Student: The target is a carboxymuconolactone decarboxylase family protein from Gammaproteobacteria.

Target sequence: MSNYQEQLQQLTDFENHYQYDAQYLKDMLTLAYSSYEKFAGFQPMASHRDLLPLEAFWVAKVAGMQTEDCGGCLELTIKMAKEQGVSSDILNAALKGGQALPEALQVVYQYARQVAGQGQVDQEVMDAISESFSKGQLLEFGVIIAATKVFPTVKRAVGMKEACALISVDAA

Starting binder: MKYIDVKKKILEAAKKNGDEKAAREVEKLIEQNPNVDSPQMLLIISGMANYMEEKTREEAKRIIREYLESR

A model of the two together, with the target as the first chain:
């Protein structure tokens, strides 16, 4: 069996489980296989958590994903966070701009929005995040925030558009 | 077979082959996701296989294939 048939099954299962349109990845697998192999090797980077607390990790990924115009990507991020046990209260607070988050996570949210966005992180935000997180943790934040941008970037490259939608954490 | 079982079989293959880096990475994936039974776990570990030593990688791909065929 060729490698791409097994990988296609993995993507189909992923689509069915998350109700996420992965056609751009299926197209990459069949039309640009060597690119797909590199992209598949990226998956461990996107999921990498070693130094960051679970809730900080997912708040940063939600905040970073919100800077992208990709509602499906954001919905997928929320579903994955719920699977790992992040509470609906925290996820909803992040979705609504972060002001209802516990104070430490509000700082993470503000930081991640700015890291993912245009320009520099405000010095006040850098000072605040640095009080609670080591340089190693900031580097890990940088890695995972950058990783969130990969998916919508590839979608944009092939003209796959998803409208920004109002999203809340609903009962499944 | 659950995704946790796939991860455990791949962990055992990595240990048997002395692929310490692969064993460390798969063990961490198991520890961080003890109750997650989702296709994302399979995509993650398939990506990890690209970085495994050849013997471990071949066994990991076989284990994944057997799981997909058994569903």
């Amino acid at each position: 069996m060729s490698n791409y048939q097994e990988q296609l099954q993995q993507l189909t299962d992923f689509e069915n489980h998350y109700q996420y349109d992965a056609q751009y990845l299926k197209d990459m697998l069949t039309l640009a296989y060597s690119s797909y192999e590199k992209f598949a090797g990226f998956q461990p980077m996107a999921s990498h958590r070693d130094l960051l607390p679970l809730e900080a990790f997912w708040v940063a990924k939600v905040a970073g994903m919100q800077t992208e115009d990709c509602g499906g990507c954001l919905e997928l991020t929320i579903k994955m966070a719920k699977e790992q046990g992040v509470s609906s209260d925290i996820l909803n607070a992040a979705l609504k701009g972060g002001q209802a988050l516990p104070e430490a996570l509000q700082v993470v949210y503000q930081y991640a929005r700015q890291v993912a966005g245009q320009g520099q992180v405000d010095q006040e935000v850098m000072d605040a995040i640095s009080e609670s997180f080591s340089k190693g943790q900031l580097l890990e934040f940088g890695v995972i925030i950058a990783a969130t941008k990969v998916f919508p970037t590839v979608k944009r490259a092939v003209g796959m558009k998803e409208a920004c939608a109002l999203i809340s954490v609903d009962a499944a | 077979m659950k995704y946790i079982d796939v991860k455990k079989k791949i962990l055992e293959a990595a240990k048997k082959n002395g692929d310490e880096k692969a064993a460390r990475e798969v063990e961490k994936l198991i520890e961080q996701n003890p109750n997650v039974d989702s296709p994302q776990m399979l995509l993650i570990i398939s990506g990890m296989a690209n970085y495994m030593e050849e013997k471990t990688r071949e066994e990991a791909k076989r284990i994944i294939r057997e799981y997909l065929e058994s569903r």

Tutor: Every structure and outcome here is a computed prediction; none was measured.

Student: The first design swaps binder Gln40 to Ser and Met48 to Gln. Gln40 rests on target Phe14, Tyr18 and Met80, and Met48 on Pro44. What is the predicted change in binding?

Tutor: None. Ser40 loses Met80 but hydrogen-bonds to Tyr18, perhaps compensating, and Gln48 still meets Pro44. The parent stays.

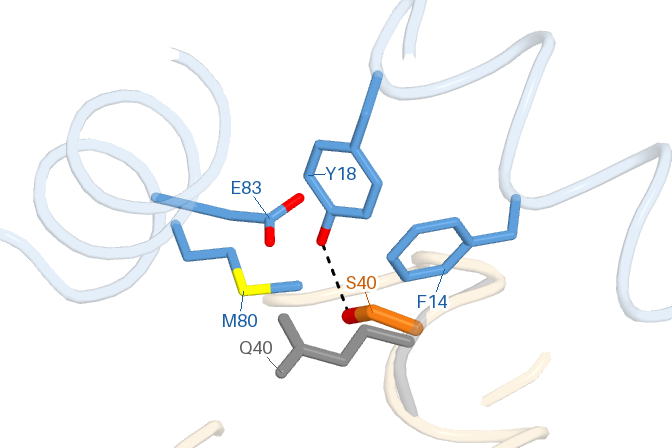
Gln40 to Ser near target Phe14, Tyr18 and Met80, with the old side chain gray, the new orange and target residues blue. These views use one predicted model apiece and draw its polar contacts as dashes; a bond that most other predictions lack is treated as absent in the text.

Student: Leu43 packs against target Gln10 and Phe14, and Ser46 hydrogen-bonds to Gln10. What's the likely effect of Leu43 to Gln with Ser46 to Ile?

Tutor: Likely a large loss, with no reliable placement on the target. Making a hydrophobic contact polar and removing a hydroxyl could each hurt.

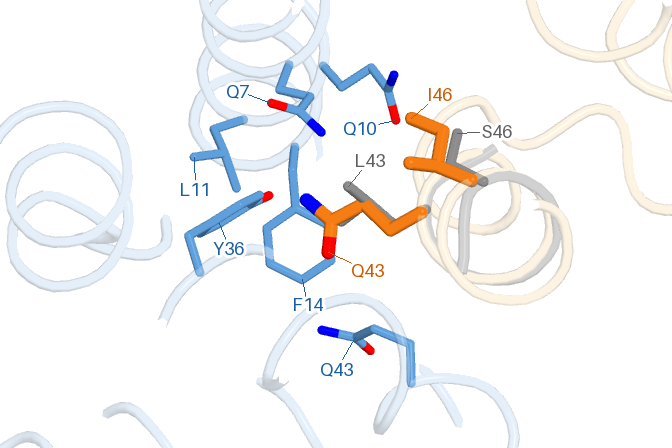
Leu43 to Gln and Ser46 to Ile, overlaid on the parent's pose near target Gln10 and Phe14.

Student: Ile44 touches target Ser47, and Arg71 forms a salt bridge with Asp13. How do Ile44 to Tyr and Arg71 to Leu affect the favourability of binding?

Tutor: It is predicted to go down, and the pose becomes uncertain. Leucine cannot form that bridge, and tyrosine may be too bulky.

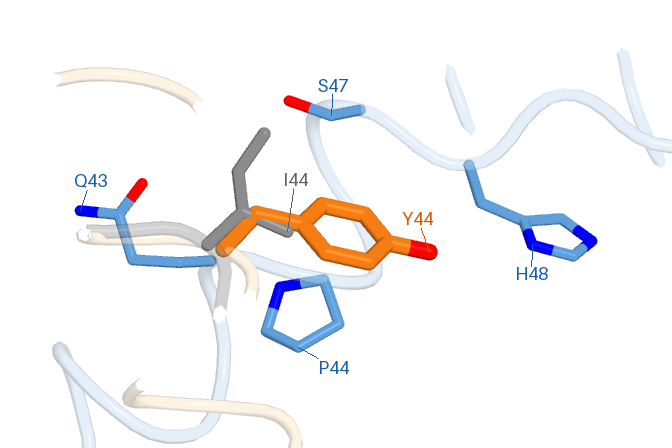
Ile44 to Tyr near target Pro44 and Ser47.

Student: Gln32 hydrogen-bonds to target Arg49's backbone, and Leu42 lies against Gln10. Does Gln32 to Arg with Leu42 to Tyr improve recognition?

Tutor: No, predicted recognition worsens, without a dependable pose. Target Arg49 might repel another arginine, or the tyrosine might not fit.

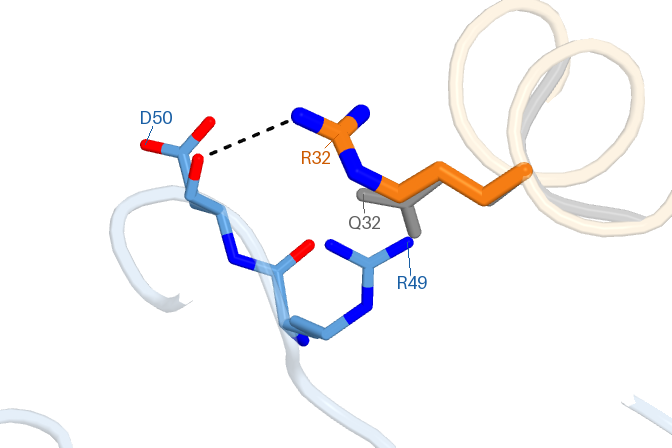
Gln32 to Arg near target Arg49 and Asp50.

Student: Met48 sits on target Pro44, while Ile64 grazes Gln10. How does a design with Met48 to Tyr and Ile64 to His fare?

Tutor: About equally, by prediction. Both positions keep their contacts, though binder Leu42 and Leu68 leave Gln10 and Tyr51 loses its hydrogen bond to target Gly41. Position 48 seems tolerant, but the parent stays.

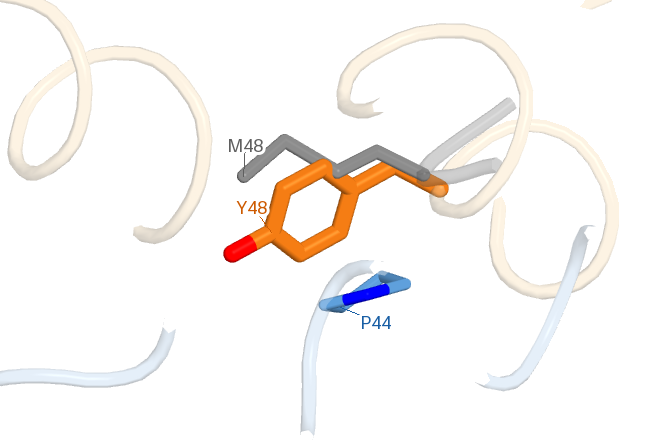
Met48 to Tyr beside target Pro44.

Student: Pro39 nestles against target Asp13, Phe14 and His17, and Gln40 against Phe14, Tyr18 and Met80. What happens to affinity with Pro39 to Lys and Gln40 to Met?

Tutor: Predicted affinity falls sharply, and no convincing pose emerges. Proline's compact ring may both fit this patch and start the binder's third helix, which lysine would do less well.

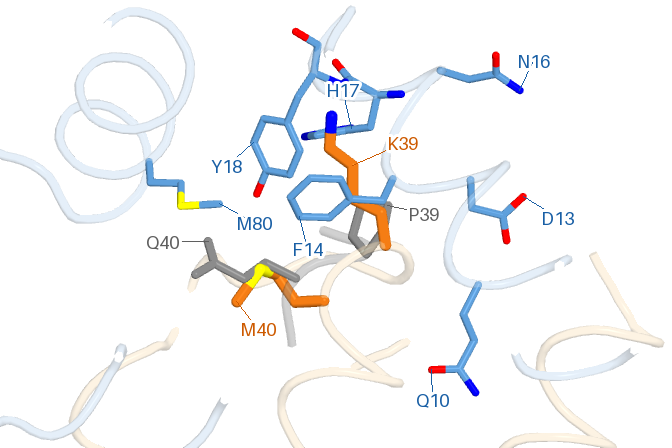
Pro39 to Lys and Gln40 to Met, overlaid on the parent's pose near target Phe14, His17 and Tyr18.

Student: Take Pro39, on that same patch, to Phe, and Lys28, salt-bridged to target Asp50, to Met. The predicted consequence, briefly?

Tutor: Steep decline, with the placement unresolved. Methionine gives up the charge pair, and phenylalanine may crowd the patch.

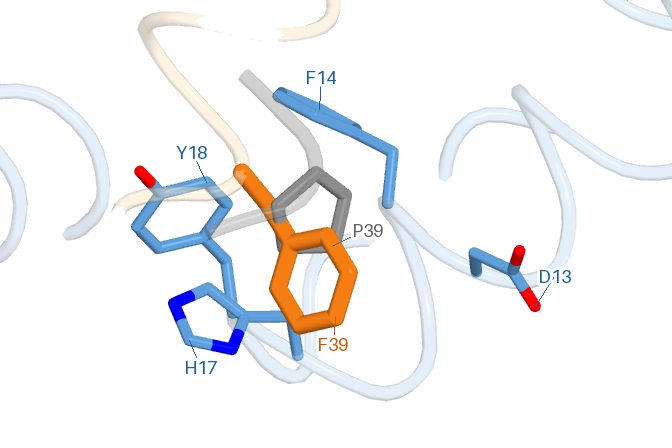
Pro39 to Phe near target Asp13, Phe14 and His17.

Student: What's the likely effect of Lys28 to Arg, at the Asp50 bridge, with Tyr3 to Leu, where the tyrosine skims target Asp13?

Tutor: Likely a gain, making this the parent. Arg28 keeps the bridge and adds packing against Asp50, perhaps through its broad, flat tip. Leu3 makes no lasting contact, and binder Ser38 loses its hold on His17 and Tyr18. Neither swap can take sole credit.

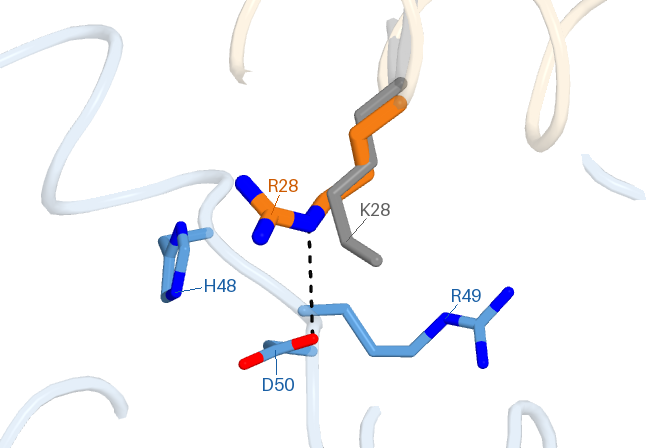
Lys28 to Arg near target His48, Arg49 and Asp50.

Student: Loop residue Pro34 has no regular target contact, and Leu43 meets target Gln10 and Phe14. How do Pro34 to Ala and Leu43 to Met affect favourability?

Tutor: It goes up in the model, and both carry forward. Ala34 stays clear of the target, while Met43 keeps only Phe14. The contacts don't explain the gain, though flexible methionine may settle more comfortably.

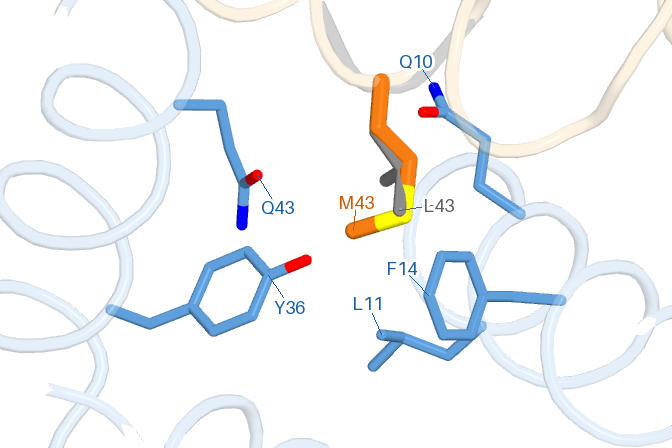
Leu43 to Met near target Gln10, Leu11 and Phe14.

Student: Gln32 touches target Arg49 and bonds to its backbone; Gln40 still meets Phe14, Tyr18 and Met80. Does Gln32 to Ile with Gln40 to Arg improve recognition?

Tutor: No, it is expected to worsen. Ile32 cannot make that hydrogen bond, and Arg40 trades Phe14 for Trp58. Either change could be responsible.

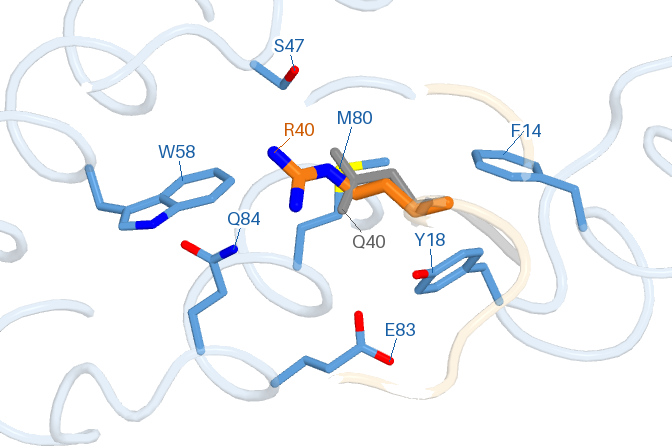
Gln40 to Arg near target Phe14, Tyr18, Trp58 and Met80.

Student: How does Pro39 to Val with Gln40 to Asp fare, at the pair flanking target Phe14?

Tutor: Far worse, by prediction, although both keep their partners. Contacts alone don't explain it; burying aspartate's charge or losing proline's rigidity may be costly.

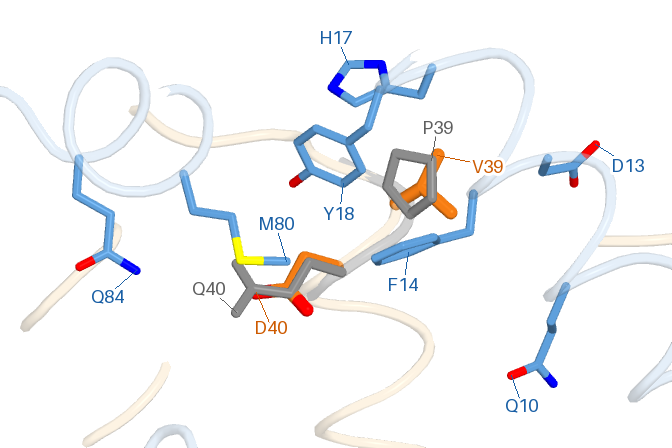
Pro39 to Val and Gln40 to Asp near target Phe14, His17 and Tyr18.

Student: Gly47 lies just beside target Ala40, Gly41 and Pro44. Leu68 covers Glu6, Gln9 and Gln10, with a backbone hydrogen bond to Gln9. What happens to affinity with Gly47 to Phe and Leu68 to Tyr?

Tutor: Modelled affinity falls. Phe47 packs onto those three neighbours and Tyr68 hydrogen-bonds to Gln10, but binder Leu42, Ile44 and Met48 lose their earlier partners. The added bulk may displace their helix.

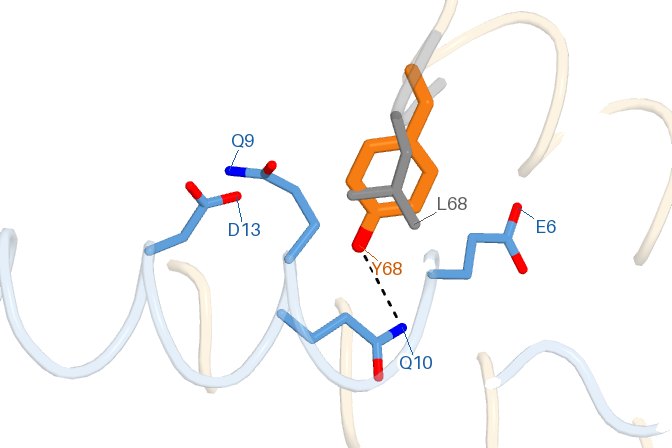
Leu68 to Tyr near target Glu6, Gln9 and Gln10.

Student: Arg28 leans on target Asp50, and Ser38 brushes His17, Tyr18 and Glu83. What consequence is predicted for Arg28 to Ala with Ser38 to His?

Tutor: Severe decline, with no trustworthy pose. Alanine lacks the reach and charge for Asp50, and histidine may overfill the serine's space.

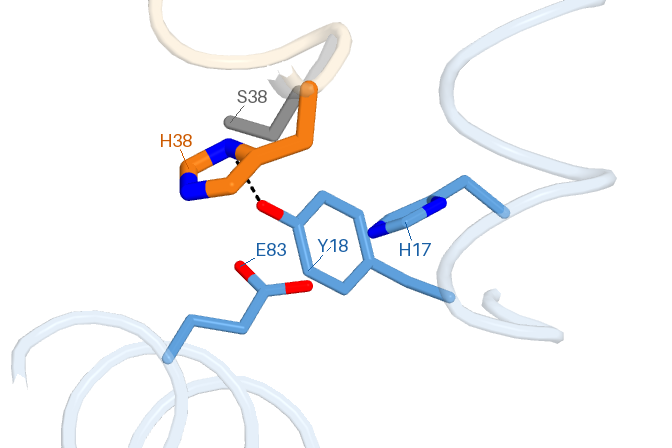
Ser38 to His near target His17, Tyr18 and Glu83.

Student: What's the likely effect of Gln40 to Asn, against target Phe14, Tyr18 and Met80, plus Glu69 to Lys, which starts without a stable contact?

Tutor: Likely no real change, so the parent stays. Asn40 keeps all three partners, Lys69 finds none, and binder Ser38 regains its Tyr18 bond. A shorter neutral amide seems acceptable.

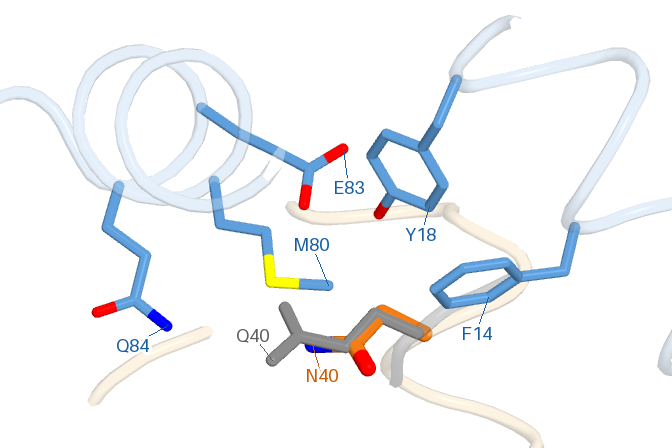
Gln40 to Asn near target Phe14, Tyr18 and Met80.

Student: Glu25 hardly reaches target His48. How does Glu25 to Trp alone affect favourability?

Tutor: It is computed to go down. Trp25 finds no steady partner, and binder Arg28 exchanges packing on Asp50 for a bond to its backbone. Glutamate may help position that arginine.

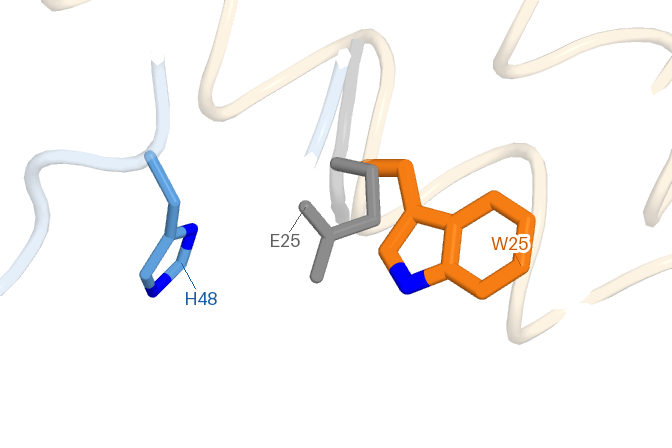
Glu25 to Trp near target His48.

Student: Leu42 rests on target Gln10. Does Leu42 to Met improve recognition?

Tutor: No; predicted recognition is about unchanged. Met42 keeps Gln10, although binder Met48 slips off Pro44. Either hydrophobic chain seems to serve, and leucine stays.

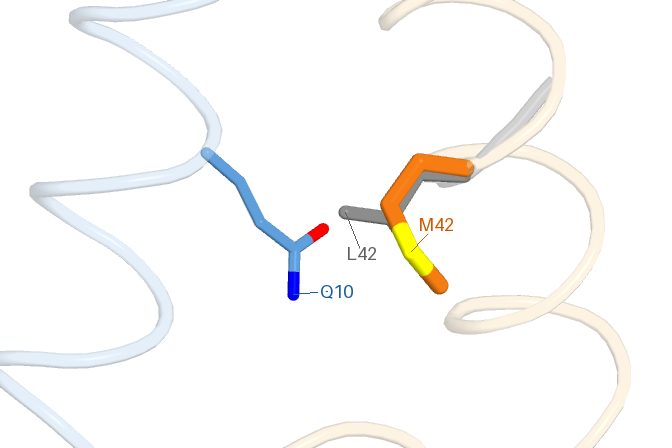
Leu42 to Met beside target Gln10.

Student: With Glu25 at the edge of target His48 and Ile44 on Ser47, how does Glu25 to Arg with Ile44 to Arg fare?

Tutor: Much worse, the model says. Arg44 adds hydrogen bonds to Ser47, but Arg25 has no consistent partner and binder Arg28 shifts as before. Extra positive charge near target Arg49, or partly burying an arginine, may outweigh the new bonds.

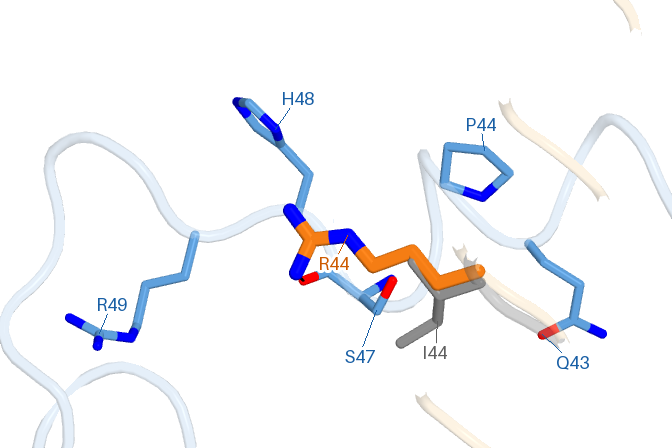
Ile44 to Arg near target Ser47, His48 and Arg49.

Student: Asn50 lightly touches target Glu37, Ala40 and Gly41. What happens to affinity with Asn50 to Leu?

Tutor: Predicted affinity rises, and the swap is kept. Leu50 packs on Ala40, while binder Met43 reaches Leu11 and Ser38 bonds to Tyr18. Leucine probably suits this small nonpolar surface, and favours a helix more than asparagine does.

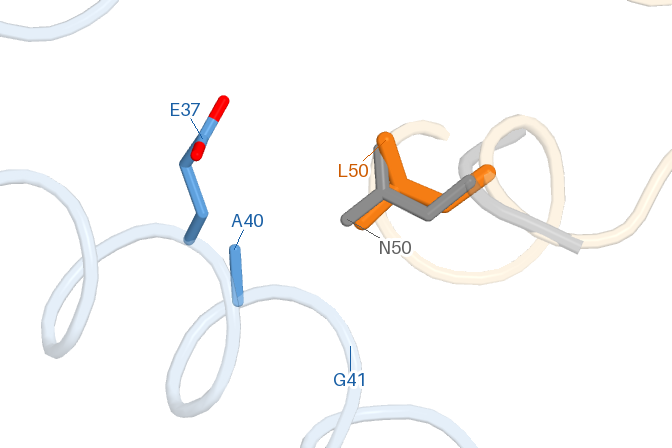
Asn50 to Leu near target Glu37, Ala40 and Gly41.

Student: Which design is best overall?

Tutor: That one, combining Tyr3 to Leu, Lys28 to Arg, Pro34 to Ala, Leu43 to Met and Asn50 to Leu. It is predicted to bind far better than the start, with a confidently modelled interface.

Final binder: MKLIDVKKKILEAAKKNGDEKAAREVERLIEQNANVDSPQMLMIISGMALYMEEKTREEAKRIIREYLESR

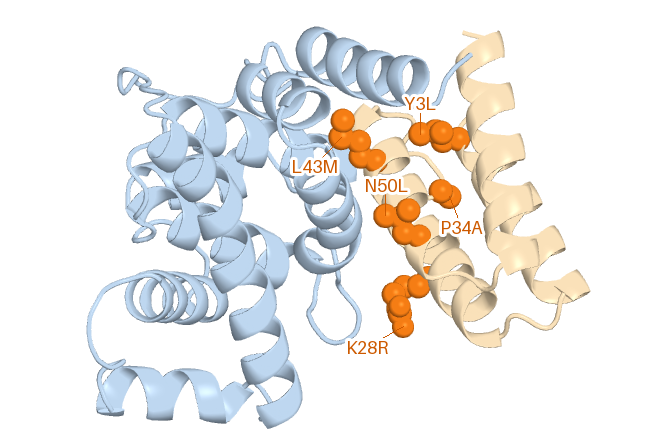
The final complex, target pale blue and binder pale orange, with side chains that differ from the start as orange spheres.

Student: What does this target want from a binder?

Tutor: The predictions favour a snug third helix: Pro39 and a neutral polar residue at 40 around target Phe14, with flexible or medium-sized hydrophobic chains at 42, 43, 44 and 50 against target Gln10, Leu11, Phe14, Ser47 and Ala40. Binder Leu68 also packs on Gln10, while position 48 tolerates variety.

Around that core, they favour binder Arg28, Arg65 and Arg71 paired with target Asp50, Glu6 and Asp13. Binder Gln32, Ser38, Ser46 and Tyr51 supply hydrogen bonds to target Arg49, Tyr18, Gln10 and Gly41, respectively.

They disfavour replacing binder Pro39 or Glu25, putting charge at 40 or 44, removing it at 28 or 71, and adding bulk at 38 or 47. Most of those warnings come from paired swaps, so individual blame remains uncertain.